User: A lone tryptophan sits among isoleucines, glutamates and lysines at a site on a MoaF-like domain-containing protein. How does this nanobody meet that surface?

Target sequence: MDIIGKNFQVQFGETRAILTFQSETTLSFSIKEIEGKAVETSETVQVKLTELRPRLYLVTWKEKNGNTVSQVQDYELGVVYSNWTTPDGELKSLKGTLSKV

Starting nanobody: EVQLVESGGRLVRTGGSLRLSCAASGFLFGYFGMGWFRQAPGKEREVVAAIDPGGGTTWHADFVKGRFTISRDNAKNTVYLQMNSLKPEDTAVYYCAASVDDTRLGDEENYYYWGQGTQVTVSS

Modelled complex:
């Protein structure tokens, strides 16, 4: 897995985060901007990572705030599709960019 | 639009208990730390308690320690302040606020979104 230990930025409009896979089962994220507002929040989560094709992964995790996140991360094309489900039952689906930092 | 709306403030007797609620909307509540502040007439606003986005870490000012408890319910986008053993000096307008830095929850400068406040009055 050539992505482990490397920093990648994901950008969904005005929402931006840095992702780092610590291993095939552990992801750290650091959110830098949410809907145009600068923020400082981070978490290390356990992930299920599935290789769909070389450099194309399905990644899922749960967050301490109760969110569930599912992403298709395409490291060849530099795109990411992300679904968030919040504890109140809302679903948010966004397409964004994925780039090495 | 971001809104924080406090409720539950009322008149109570010394030694009584009261629970404040703050309903949040218009932002991704689960990624923000939350805090309760208070301001008595003629005094500066002061932090009372704070809680991280996940609810696992809390902070309480020394003057309320053991008496007040902050909590949150991310499924309801709501933060709470349980106030026990109330004293006349707890009389104040209580404000809910959202933090943009969850490493400095006790620092008022990191709170960006604010509610309008709810009055708590503690009588002798």
């Amino acid at each position: 897995m050539d992505i482990i230990g490397k920093n990648f930025q994901v950008q969904f409009g005005e929402t931006r985060a840095i992702l780092t896979f610590q291993s095939e089962t552990t992801l750290s994220f650091s959110i830098k901007e949410i809907e145009g507002k600068a923020v400082e929040t981070s978490e290390t989560v356990q992930v299920k990572l599935t290789e769909l094709r070389p450099r194309l992964y399905l990644v899922t995790w749960k967050e301490k705030n109760g969110n569930t996140v599912s992403q298709v991360q395409d490291y060849e094309l530099g795109v990411v599709y992300s679904n968030w489900t919040t504890p109140d039952g809302e679903l948010k689906s966004l397409k964004g960019t994925l780039s090495k930092v | 639009e971001v809104q924080l709306v406090e409720s539950g403030g009322r008149l109570v007797r010394t030694g009584g208990s009261l629970r404040l609620s703050c309903a949040a909307s218009g932002f991704l509540f689960g990624y923000f730390g939350m805090g309760w502040f208070r301001q008595a007439p003629g005094k500066e606003r002061e932090v009372v308690a704070a809680i991280d986005p996940g609810g696992g870490t809390t902070w309480h000012a020394d003057f309320v320690k053991g008496r007040f408890t902050i909590s949150r319910d991310n499924a309801k986008n709501t933060v709470y302040l349980q106030m026990n053993s109330l004293k006349p000096e707890d009389t104040a307008v209580y404000y809910c606020a959202a933090s943009v830095d969850d490493t400095r929850l006790g620092d008022e400068e990191n709170y960006y979104y604010w509610g309008q406040g709810t009055q708590v009055t503690v009588s002798s």

Expert: Every structure and verdict on binding here comes from computation, not measurement. In the binder's CDR1 loop, Y31 hydrogen-bonds to that tryptophan, target W84, while L28 and F32 rest on target I34 and V39. CDR3 runs along the target from K37 to T41, and the framework reaches target N65, P87 and D88. Each mutant is compared with the incumbent, the best design so far.

User: What does Y31R do in CDR1?

Expert: It is predicted to diminish binding sharply. The tyrosine lies against target I31, I34 and E63 and hydrogen-bonds to E63, N67 and W84, whereas the arginine mutant has no reliable pose. Arginine could in principle pair with E63, but a flexible, charged chain probably replaces the ring poorly beside the isoleucines.

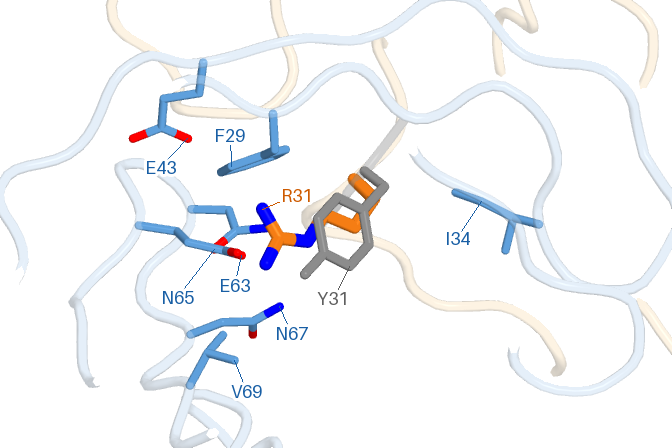
Y31R is laid onto the incumbent's pose, with the old side chain gray, the new one orange and target residues, including I34, E63 and N67, blue. Here and below, any dashes link polar atoms that lie close in one sampled model; the description keeps to bonds found in a majority of the models.

User: And V100Y, in CDR3?

Expert: Predicted binding is about the same, so valine stays. Side-chain packing shifts from target K37 to V39, and the backbone hydrogen bond with target E40 persists. Binder Y31 gains a backbone hydrogen bond to target T41 while binder D102 loses its hold there, so the changes may cancel.

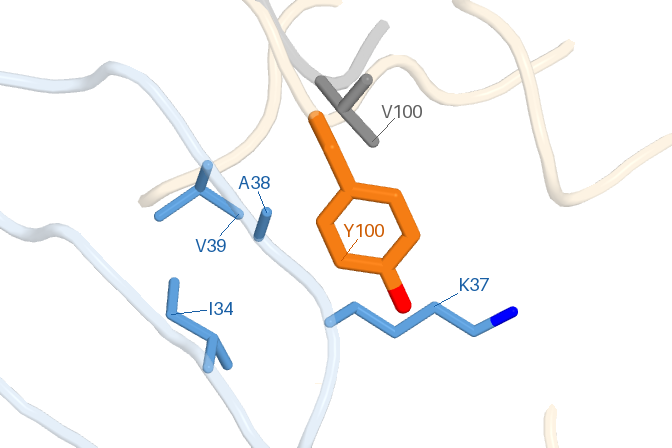
V100Y is shown with target I34, K37, A38 and V39.

User: How does Y31H fare?

Expert: This mutant is a much poorer predicted binder, and it cannot be placed with confidence. Histidine is aromatic and can form hydrogen bonds, but it may be too short to reach the tyrosine's polar partners, target E63, N67 and W84.

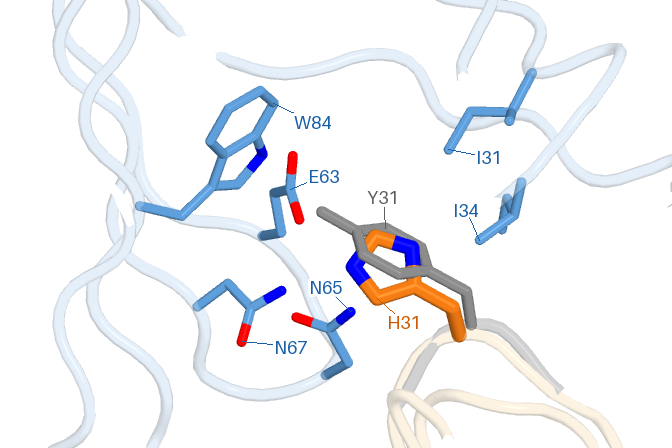
Y31H is overlaid on the incumbent's pose near target E63, N67 and W84.

User: What about G54K, in CDR2?

Expert: A large drop in affinity is expected. The glycine only grazes target K64 and N65, and with lysine no dependable pose emerges. There may be little room for a side chain, and a positive charge near K64 could add repulsion.

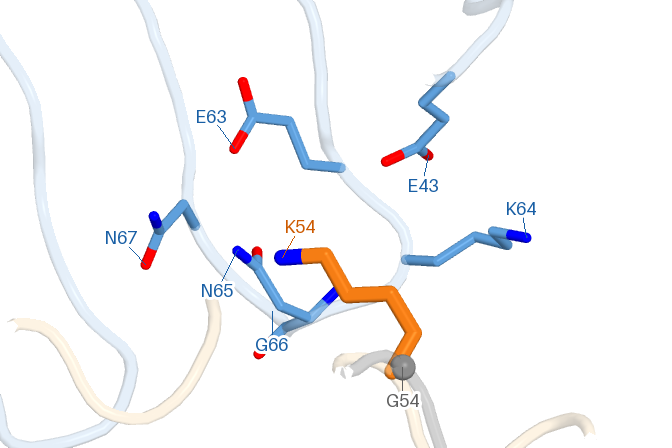
G54K is modelled on the incumbent's pose beside target E63, K64 and N65.

User: What happens with L28H, in CDR1?

Expert: It is predicted to diminish binding. Leucine makes a nonpolar contact with target I34, which the more polar histidine may reproduce poorly. The mutant's placement is too uncertain to confirm that.

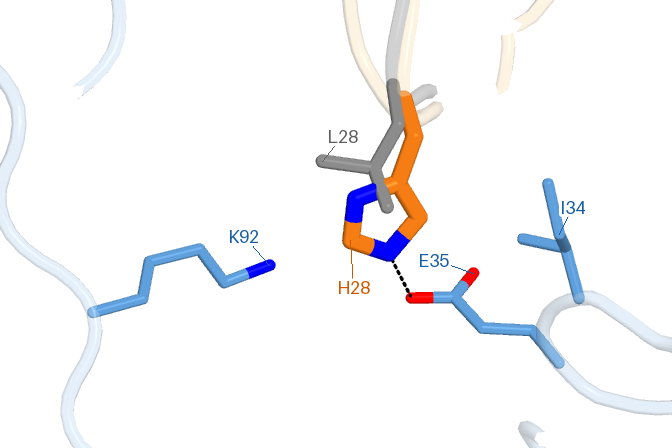
L28H appears with target I34, E35 and K92.

User: How does Y31W compare?

Expert: It is expected to reduce affinity greatly, and no trustworthy pose is found. Tryptophan keeps an aromatic face but is bulkier and lacks the hydroxyl, so it probably cannot match tyrosine's fit between target I31, I34 and E63.

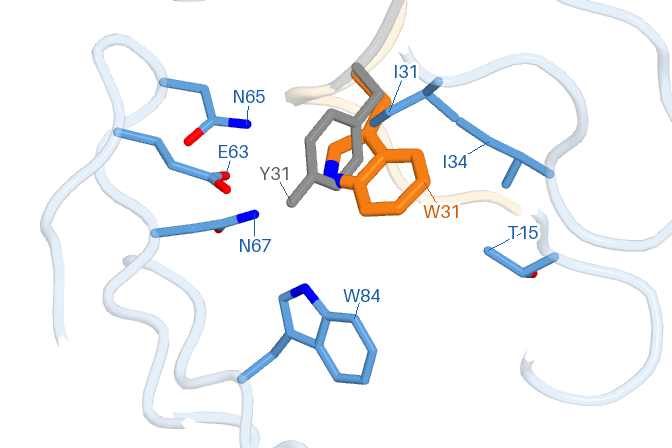
Y31W is laid onto the incumbent's pose among target I31, I34, E63 and W84.

User: And Y31I?

Expert: The result is a far poorer predicted binder with no settled pose. Isoleucine might suit target I31 and I34, but its side chain cannot make the tyrosine's hydrogen bonds. Hydrophobicity alone seems insufficient here.

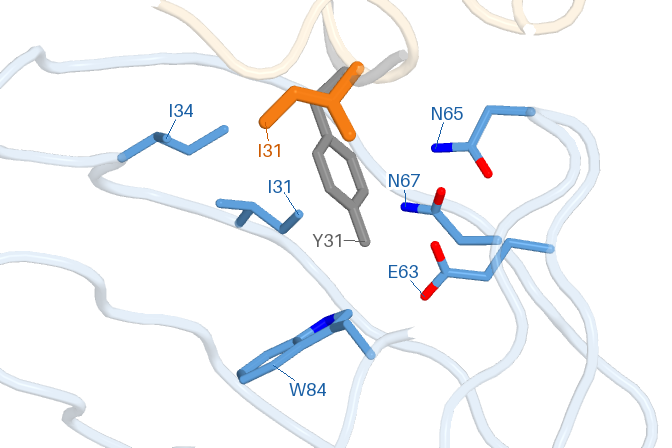
Y31I is overlaid on the incumbent's pose near target I31, I34 and N67.

User: What does V100A do?

Expert: It is predicted to boost binding, and this mutant becomes the incumbent. Alanine sits against target V39 instead of K37, keeps the backbone pairing with E40 and adds a backbone hydrogen bond to T41. Binder Y112 gains a hydrogen bond to the target A38 backbone and binder Y113 meets target K37, although binder D102 lets go of T41. The smaller side chain may help CDR3 settle along this stretch.

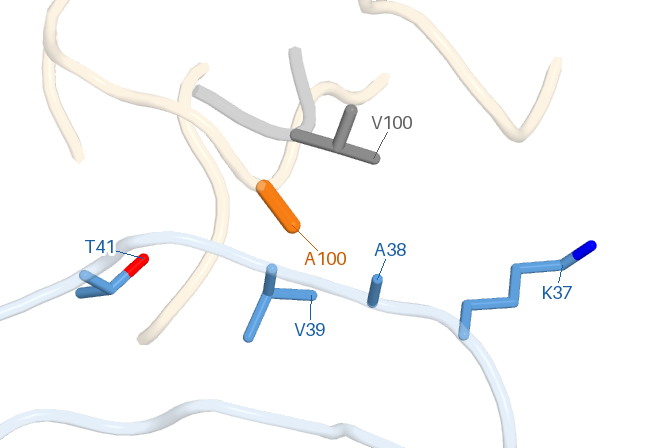
V100A is shown with target K37, A38, V39 and T41.

User: With A100 in place, what about Y112Q in CDR3?

Expert: Expected affinity falls steeply. The tyrosine hydrogen-bonds to the target A38 backbone, while the glutamine mutant has no reliable placement. Glutamine can form hydrogen bonds too, so what it lacks may be nonpolar bulk.

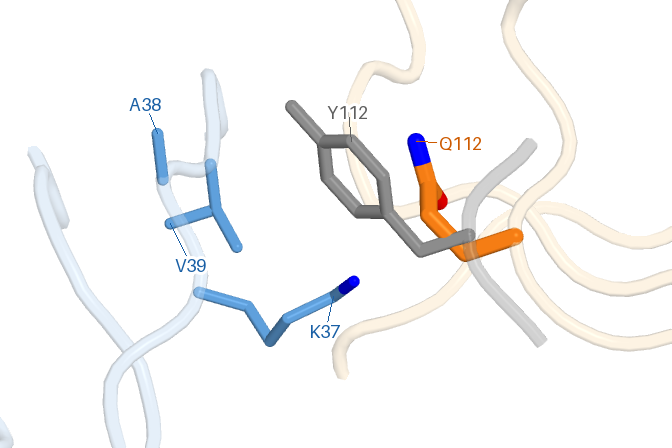
Y112Q appears beside target K37, A38 and V39.

User: How does L28D fare?

Expert: It is a much poorer predicted binder, with an uncertain pose. In this incumbent the leucine leans on target K92. Aspartate might seem a natural partner for lysine, but the result suggests that this position prefers nonpolar contact to a possible salt bridge.

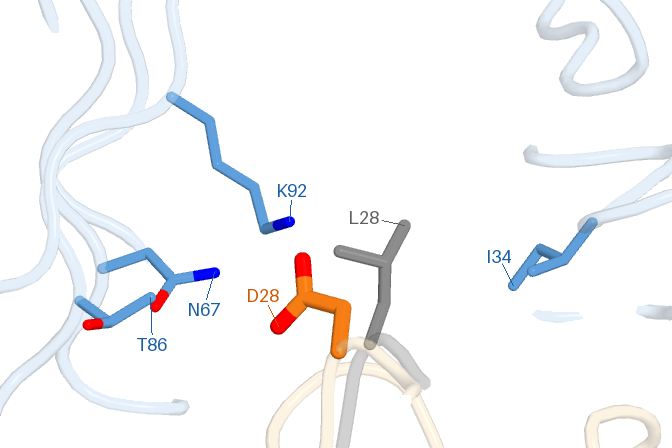
L28D is modelled on the incumbent's pose near target I34, T86 and K92.

User: What comes of Y31K?

Expert: The substitution is predicted to diminish binding severely. Here the tyrosine nestles against target I31, I34, E63 and W84 with its hydrogen bonds intact, and lysine yields no credible pose. As with arginine, a positive charge near E63 apparently cannot make up for the ring and hydroxyl.

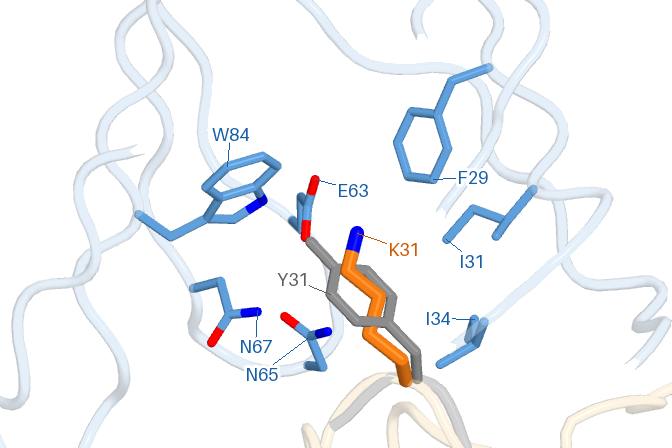
Y31K is laid onto the incumbent's pose among target I31, I34, E63 and W84.

User: And L28P?

Expert: It is expected to enhance affinity, so P28 joins A100 in the incumbent. Where leucine touches target K92, proline rests on target I34 and E35, and binder D102 gains a backbone-to-backbone hydrogen bond with target E40. Proline is nonpolar, unlike histidine and aspartate, and its ring restricts the backbone, which may hold CDR1 in a suitable shape.

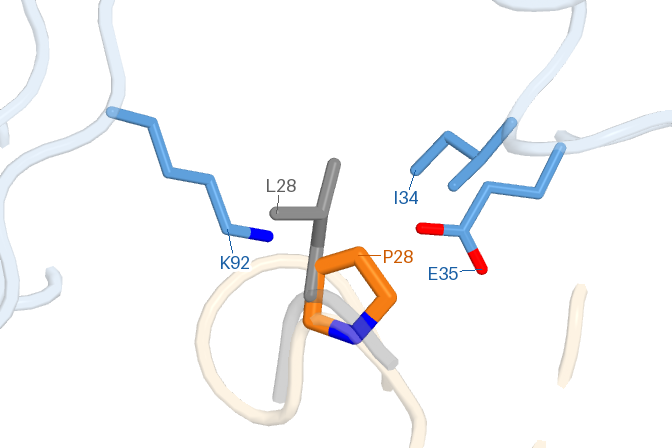
L28P is shown with target I34, E35 and K92.

User: What does G54T do on that background?

Expert: It makes a far poorer predicted binder. Threonine lies against target K64, which glycine only brushes, so the contacts do not explain the loss. Since lysine also fares badly, CDR2 may need glycine's small size or its freedom to adopt unusual backbone angles.

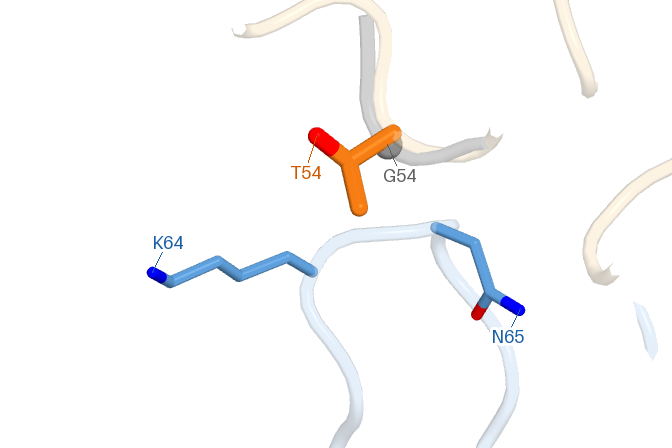
G54T appears next to target K64 and N65.

User: How about A100M?

Expert: Predicted binding diminishes sharply. Alanine touches target V39 while its backbone pairs with target E40, and the methionine mutant cannot be positioned reliably. A long side chain might disturb that close approach in this incumbent.

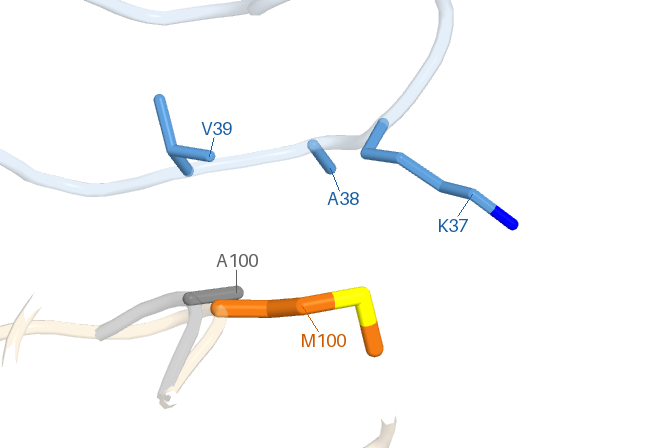
A100M is overlaid on the incumbent's pose near target K37, A38 and V39.

User: And A100I?

Expert: This is also expected to reduce affinity greatly, leaving no dependable pose. Isoleucine offers target V39 more nonpolar surface than alanine does, but like valine it branches next to the backbone, which may hinder the fit of the loop.

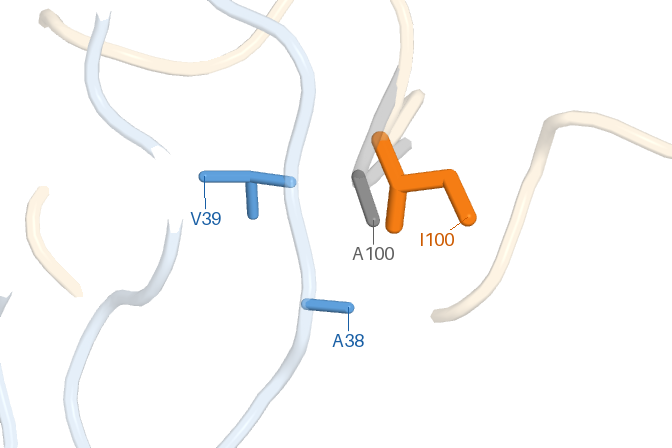
A100I is shown with target A38 and V39.

User: What happens with Y31F?

Expert: A large loss of binding is predicted, and the pose becomes uncertain. Phenylalanine keeps the ring that lies on target I31 and I34 and removes only the hydroxyl, which in this incumbent bonds to target E63 and N67. That makes it the most direct evidence that those hydrogen bonds matter.

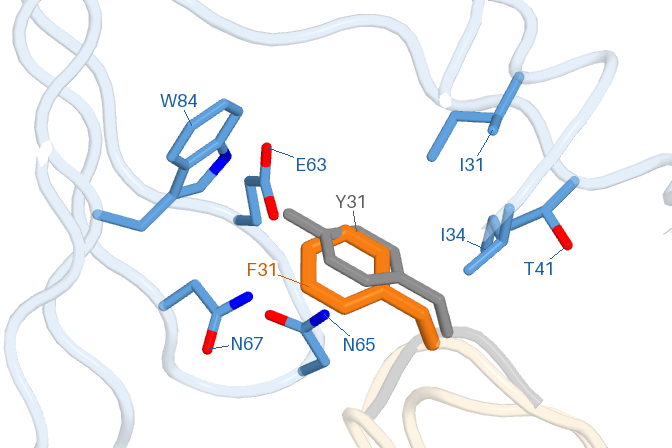
Y31F is laid onto the incumbent's pose among target I31, I34, E63 and N67.

User: How does A100Y compare?

Expert: It is a much poorer predicted binder, with no convincing pose to replace alanine's contacts at target V39 and E40. Tyrosine roughly matches valine in the starting design, so bulk is not always excluded. Here it competes with alanine and has binder P28 alongside, and either difference could contribute.

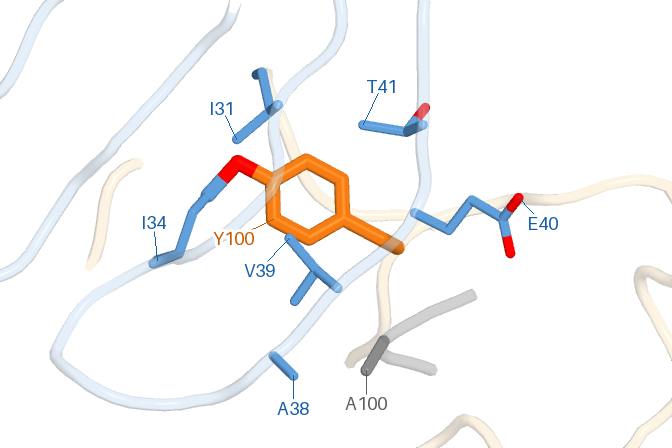
A100Y appears with target I34, V39, E40 and T41.

User: What about Y112I?

Expert: It is predicted to boost binding greatly, and the mutant becomes the incumbent. Isoleucine stays against target K37 but gives up the hydrogen bond to the A38 backbone. Binder F32 regains target V39, and binder D102 again touches and hydrogen-bonds to target T41, while binder Y31 loses its backbone bond to T41. Taken with glutamine's result, this suggests that nonpolar contact along the stem of K37 matters more than hydrogen bonding, though the shifts elsewhere may also help.

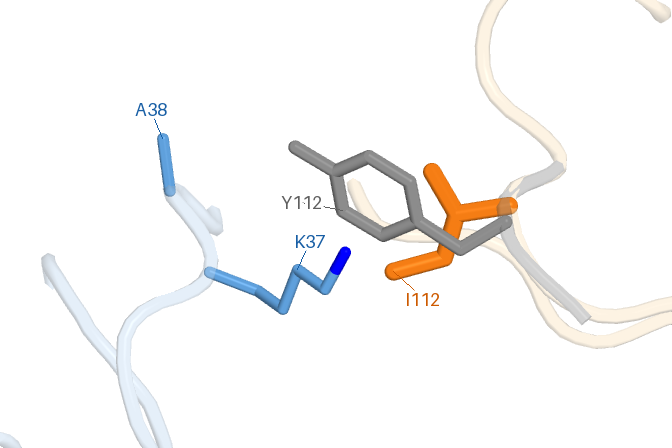
Y112I is shown beside target K37 and A38.

User: Which design ranks highest overall?

Expert: L28P+V100A+Y112I, a far better predicted binder than the start, with a confidently modelled interface.

Its sequence: EVQLVESGGRLVRTGGSLRLSCAASGFPFGYFGMGWFRQAPGKEREVVAAIDPGGGTTWHADFVKGRFTISRDNAKNTVYLQMNSLKPEDTAVYYCAASADDTRLGDEENYIYWGQGTQVTVSS

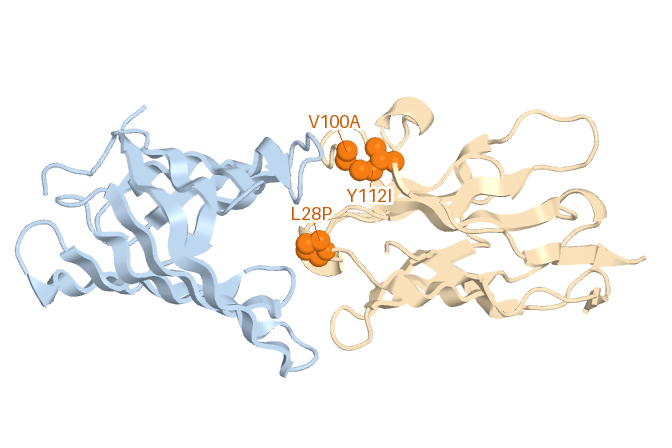
The whole final complex is shown with the target pale blue, the binder pale orange and the side chains of L28P+V100A+Y112I as orange spheres.

User: What does this target want from a binder?

Expert: The predictions favor tyrosine at binder position 31, with its ring against target I31 and I34 and its hydroxyl among E63, N67 and W84. They prefer proline at 28 against target I34 and E35, and glycine at 54 beside target K64 and N65. In CDR3 they favor a small alanine at 100, touching target V39 as its backbone pairs with E40, and a nonpolar isoleucine at 112 on target K37. Binder G30, F32, N74, A75, N77, D101 and D102 complete the modelled interface, but no mutant tests them.

The predictions argue against replacing Y31, even with another aromatic, and against histidine or aspartate at 28, lysine or threonine at 54, larger side chains at 100 and glutamine at 112. Although the site carries many charges, the charged substitutions tried all lower predicted binding. What the predictions favor is compact nonpolar contact and backbone pairing around a well-placed tyrosine.